The starting design is a 76-residue minibinder that lays its fifth strand alongside a strand of its target, a Roadblock/LAMTOR2 domain-containing protein, and rests its first helix against a target helix.

Target: MHDIGRTSPLDALVRDVTGIQTLVVASTDGFALAQAGPQGHVADRLAAMTSSMLGLASALGRELHFGELDTLILDAADGKVLMLAIPGKQPRLLMTACDHRCVIGNVLWHAKQCVRALADSLN

Starting binder: SQPELIDFVYKHVRFLRGQGLEVELLEIIADPGEPERIEFILRINGKIVPWEIEKEGKSYIANLYDGDLHIYLKFN

The predicted pose of the binder on its target:
Amino acid sequence: MHDIGRTSPLDALVRDVTGIQTLVVASTDGFALAQAGPQGHVADRLAAMTSSMLGLASALGRELHFGELDTLILDAADGKVLMLAIPGKQPRLLMTACDHRCVIGNVLWHAKQCVRALADSLN
Amino acid sequence: SQPELIDFVYKHVRFLRGQGLEVELLEIIADPGEPERIEFILRINGKIVPWEIEKEGKSYIANLYDGDLHIYLKFN
């Protein structure tokens, strides 16, 4: 019997971290390629928000010669948005929106594990 | 180095002004004991926005704060 959690790092991340509402893998151009989590209706809004933030953050990095954006965290009183680069031949982004129940260190740690799993399978 | 980071602060202000924002540099805080880290405070369109930039190895880390909002950026 094949365990879906074993073959889907996205489902494992949603299961392992309390408070994840939306989880998206996207191209650097902002096209959603995969999603998970209980709030499907938020995915389009998250993708749009992330695309705008990605553009601004990337322009800043380019202007200042800081290199490629690796991690972006927006931490607010009522929730968090995280975006992590997934390395590979076709660079991708792991993005998640979390409510107030998420502890930032916990979600970041598990998201990094998810990125590693995705990088291994996408290469 | 602090001279590079101070130069970055002025370039950052110039970049933001080029985007049409009203930006005033209020303060630069550089601790000689932390040569790869700098803090600076901007007023952007009337709002106080503290920034922190740190070079860690080959990475740059920027943090900015706006009330309860914290934005963390890491570049490689």

Binder residues 70 to 76 form the pairing strand, while binder F8, I53, Y60 and F75 gather around F66 in a target loop. All structures and binding outcomes here are computed rather than measured. Each round tests a binder mutation against the template, the best design so far.

## Round 1: I53->V

Would I53->V make the binder better?

Prediction: Probably not; it looks far worse. I53, on the third strand, rests against target F66, and with valine the binder cannot be placed reliably. The shorter side chain may no longer reach the ring.

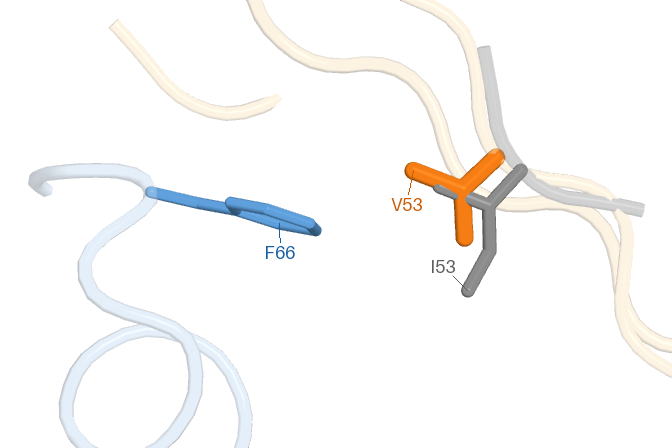
I53->V beside target F66, with the old side chain gray, the new one orange and the target blue. Dashes in these pictures mark polar contacts in a single prediction; only those that persist from model to model count as bonds in the text.

## Round 2: H70->Y

Is there any binding penalty from H70->Y?

Prediction: Yes, a large one is expected. Tyrosine keeps histidine's backbone hydrogen bond to target D75 and also presses against that residue. A bulkier ring may suit the charged aspartate poorly.

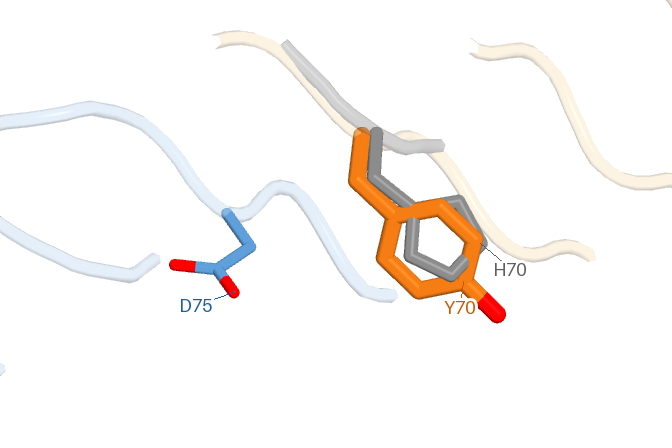
H70->Y next to target D75.

## Round 3: F75->A

Imagine the template with only F75->A changed. How would its affinity compare?

Prediction: Modelled affinity is far lower. F75 nestles among target A57, G61 and F66 through L69, where helix, loop and strand meet. Alanine yields no trustworthy complex, probably because it leaves this pocket empty.

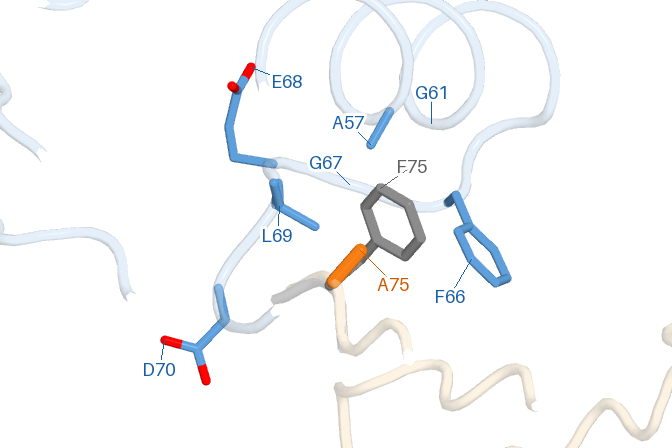
F75->A among target A57, G61 and F66 through D70.

## Round 4: Y72->E

Would Y72->E strengthen the binder's grip?

Prediction: No, the predicted grip weakens sharply. Y72 lies across target T71 and I73. Glutamate retains the backbone hydrogen bond to I73 but loses the packing, suggesting that these branched side chains favor an aromatic cover.

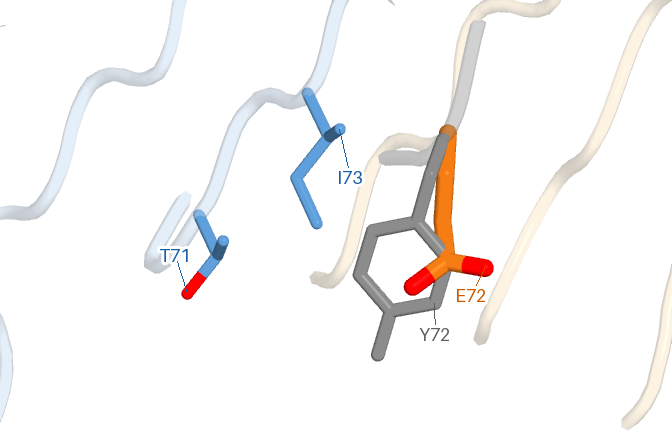
Y72->E opposite target T71 and I73.

## Round 5: I53->M

Does I53->M improve, impair or maintain binding?

Prediction: It likely impairs binding. Methionine gives up isoleucine's contact with target F66 and only grazes target L64. Both side chains are hydrophobic, so shape appears to matter here.

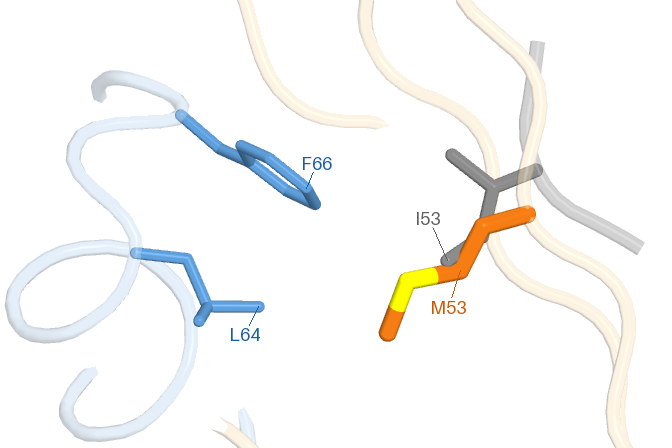
I53->M near target L64 and F66.

## Round 6: Y60->M

Would Y60->M make a better binder?

Prediction: Probably not; it looks worse. Either residue at this fourth-strand position touches target F66. A flat, rigid ring may support that phenylalanine better than a flexible chain does.

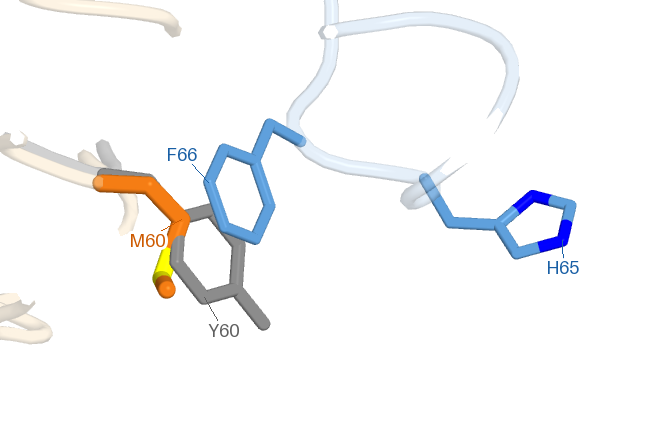
Y60->M with target H65 and F66.

## Round 7: N76->K

Does N76->K carry a binding penalty?

Prediction: None is expected, and no bonus either. The binder's terminal residue loses its hydrogen bond to target D70, yet still touches it and keeps its backbone bond to target E68. The lost bond seems dispensable, and the template retains N76.

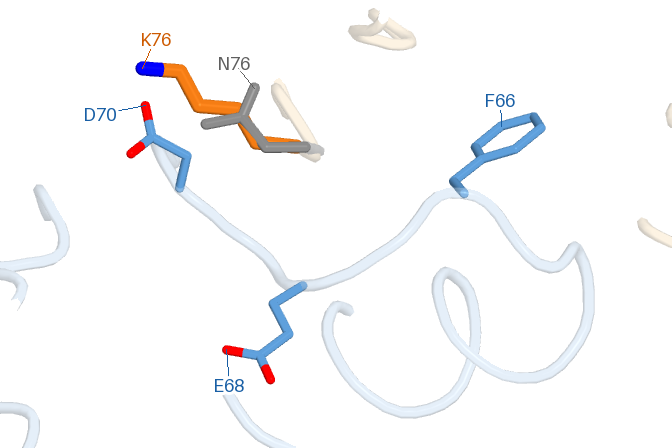
N76->K near target F66, E68 and D70.

## Round 8: K74->N

Suppose a variant differs from the template only by K74->N. How would its affinity compare?

Prediction: Computed affinity is much lower. K74 forms backbone hydrogen bonds with target D70 and T71, whereas the variant's placement is uncertain. Asparagine could in principle make the same bonds, so the cause may be its poorer fit to strands or the loss of positive charge near D70.

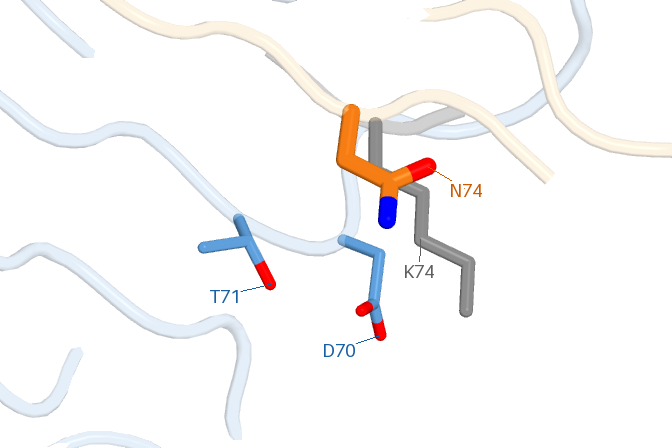
K74->N across from target D70 and T71.

## Round 9: I53->Q

Would I53->Q tighten the binder's hold?

Prediction: No, the modelled hold is far weaker. Isoleucine leans on target F66, but with glutamine no dependable binding arrangement emerges. A polar amide is plausibly a poor match for this hydrophobic cluster.

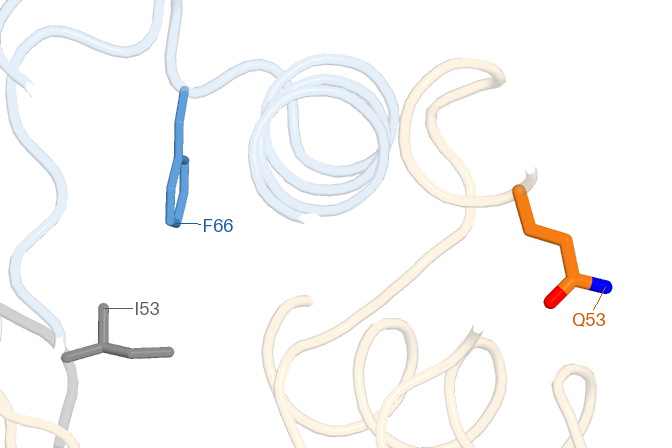
I53->Q near target F66, with the variant overlaid on the template's pose.

## Round 10: H70->N

Is H70->N likely to improve, impair or maintain binding?

Prediction: It likely maintains binding, and H70 stays. The backbone hydrogen bond to target D75 persists. Together with the tyrosine result, this suggests that the position accepts a modest polar side chain more readily than a large ring.

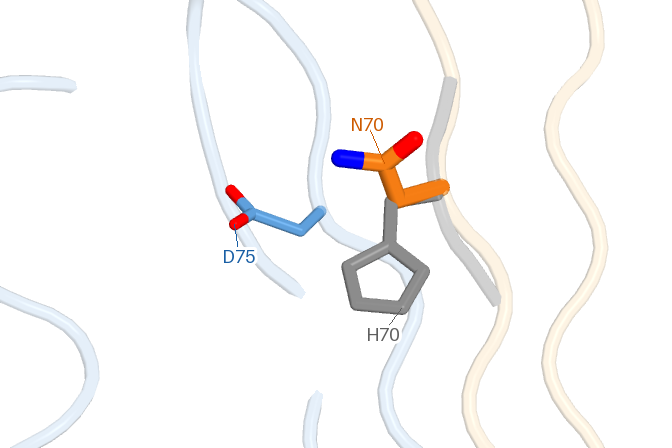
H70->N beside target D75.

## Round 11: F75->L

Would the binder be better with F75->L?

Prediction: Probably not; it looks far worse. Leucine still touches target G61, F66 and L69 but loses A57, G67 and E68. Binder K74 gains packing and a salt bridge with target D70, which apparently cannot make up for an underfilled pocket.

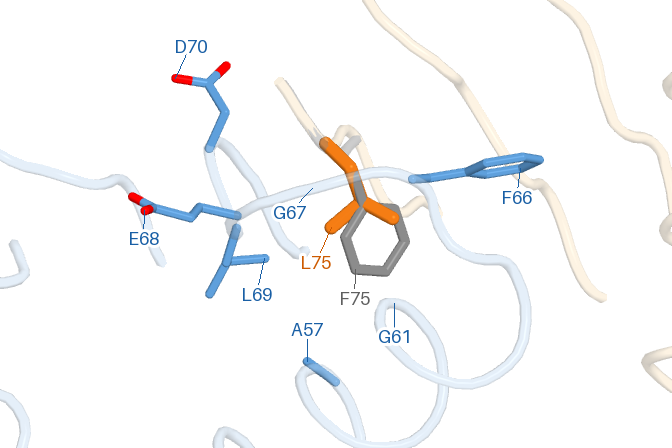
F75->L amid target A57, G61 and F66 through D70.

## Round 12: L73->I

Is there a binding cost to L73->I?

Prediction: Yes, a cost is expected. L73 reaches target A57, L69 and L72, while isoleucine meets only L72. The two are isomers, but branching closer to the backbone seems to shorten the reach toward the target helix.

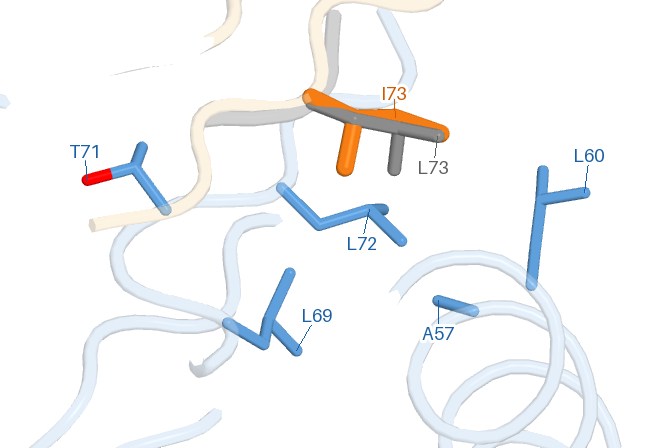
L73->I with target A57, L60, L69, T71 and L72.

## Round 13: D68->W

Picture the template with D68->W as its only mutation. How would its affinity compare?

Prediction: Expected affinity is far lower. Binder D68 sits in a loop, just brushing target D75, A76 and A77. Tryptophan settles against A77, and that added contact does not explain the drop.

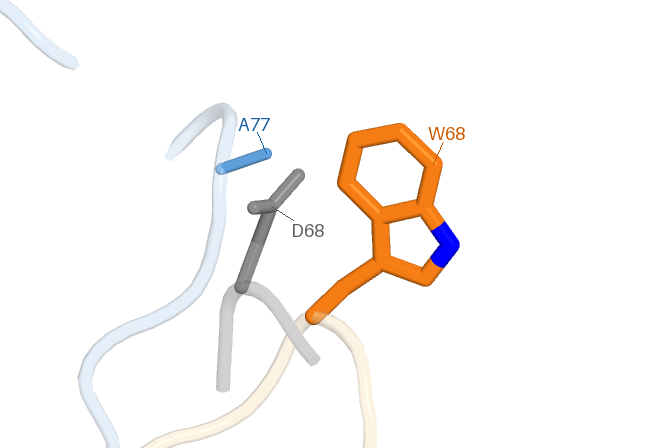
D68->W next to target A77.

## Round 14: Y72->N

Would Y72->N strengthen the grip on the target?

Prediction: No, the computed grip is much weaker. Tyrosine covers target T71 and I73, and with asparagine the binder finds no convincing position. As with glutamate, losing the broad ring is a plausible cause.

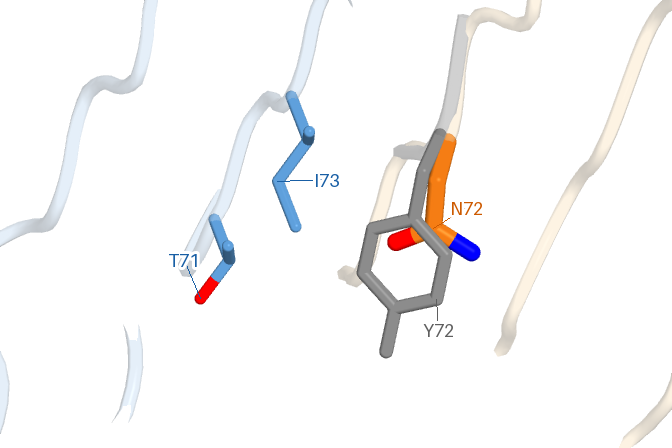
Y72->N beside target T71 and I73.

## Round 15: F8->A

Should F8->A improve, impair or maintain binding?

Prediction: It likely improves binding, and A8 enters the template. This first-helix position touches target F66 before and after, so the contacts alone do not account for the gain. The smaller side chain may relieve crowding around the target's ring.

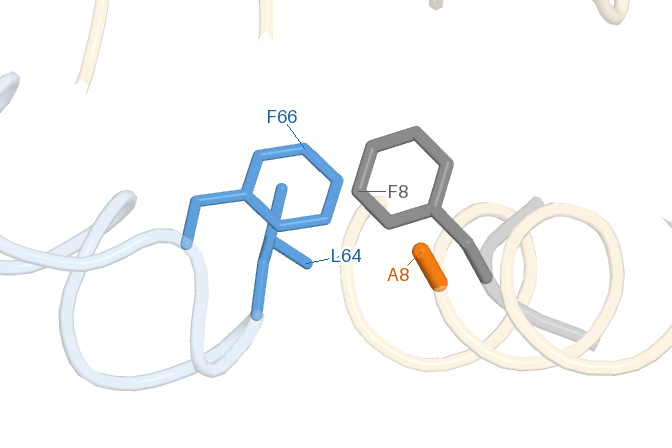
F8->A near target L64 and F66.

## Round 16: A62->I

Would adding A62->I make the binder better?

Prediction: Probably, yes, and I62 joins A8 in the template. A62, on the fourth strand, has no consistent target contact, whereas isoleucine reaches target F66. Binder F75 also regains its contact with target A57. Isoleucine suits strands and probably fills a gap in the hydrophobic cluster.

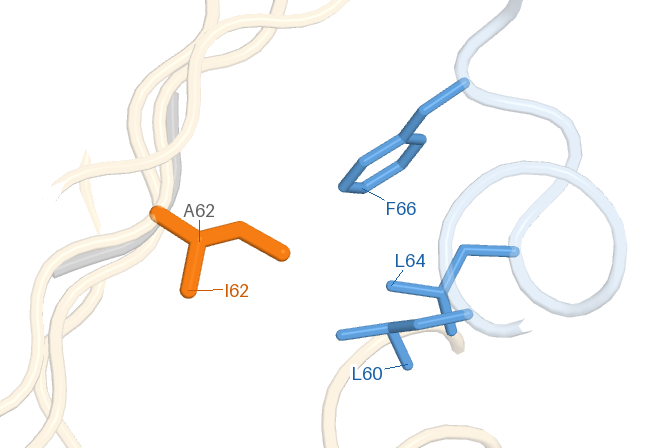
A62->I with target L60, L64 and F66.

## What the target wants

The best design combines F8->A and A62->I and is predicted to bind far better than the start.

Final binder: SQPELIDAVYKHVRFLRGQGLEVELLEIIADPGEPERIEFILRINGKIVPWEIEKEGKSYIINLYDGDLHIYLKFN

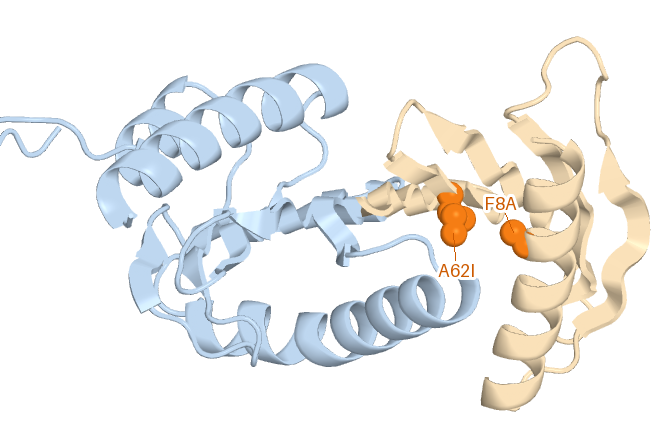
The final complex, with the target pale blue, the binder pale orange and the side chains from F8->A and A62->I as orange spheres.

The predictions favor a paired strand, with binder positions 70, 72, 74 and 76 making backbone hydrogen bonds to the target. Along it they prefer aromatic Y72 over target T71 and I73, leucine at 73, lysine over asparagine at 74, and a full phenylalanine ring in the pocket at 75. Asparagine at 70 and lysine at 76 are tolerated.

They also favor a closely fitted hydrophobic cradle for target F66, built from a small residue at binder position 8, isoleucines at 53 and 62, and an aromatic ring at 60. In the final model, binder H12, F15 and Q19 lie against the target helix and binder R14 forms a salt bridge with target E63, though no round tests these positions.

The predictions disfavor stripping the rings from binder positions 60, 72 or 75, placing bulky aromatics at 68 or 70, and reshaping I53 or L73, where even conservative swaps lower the expected affinity.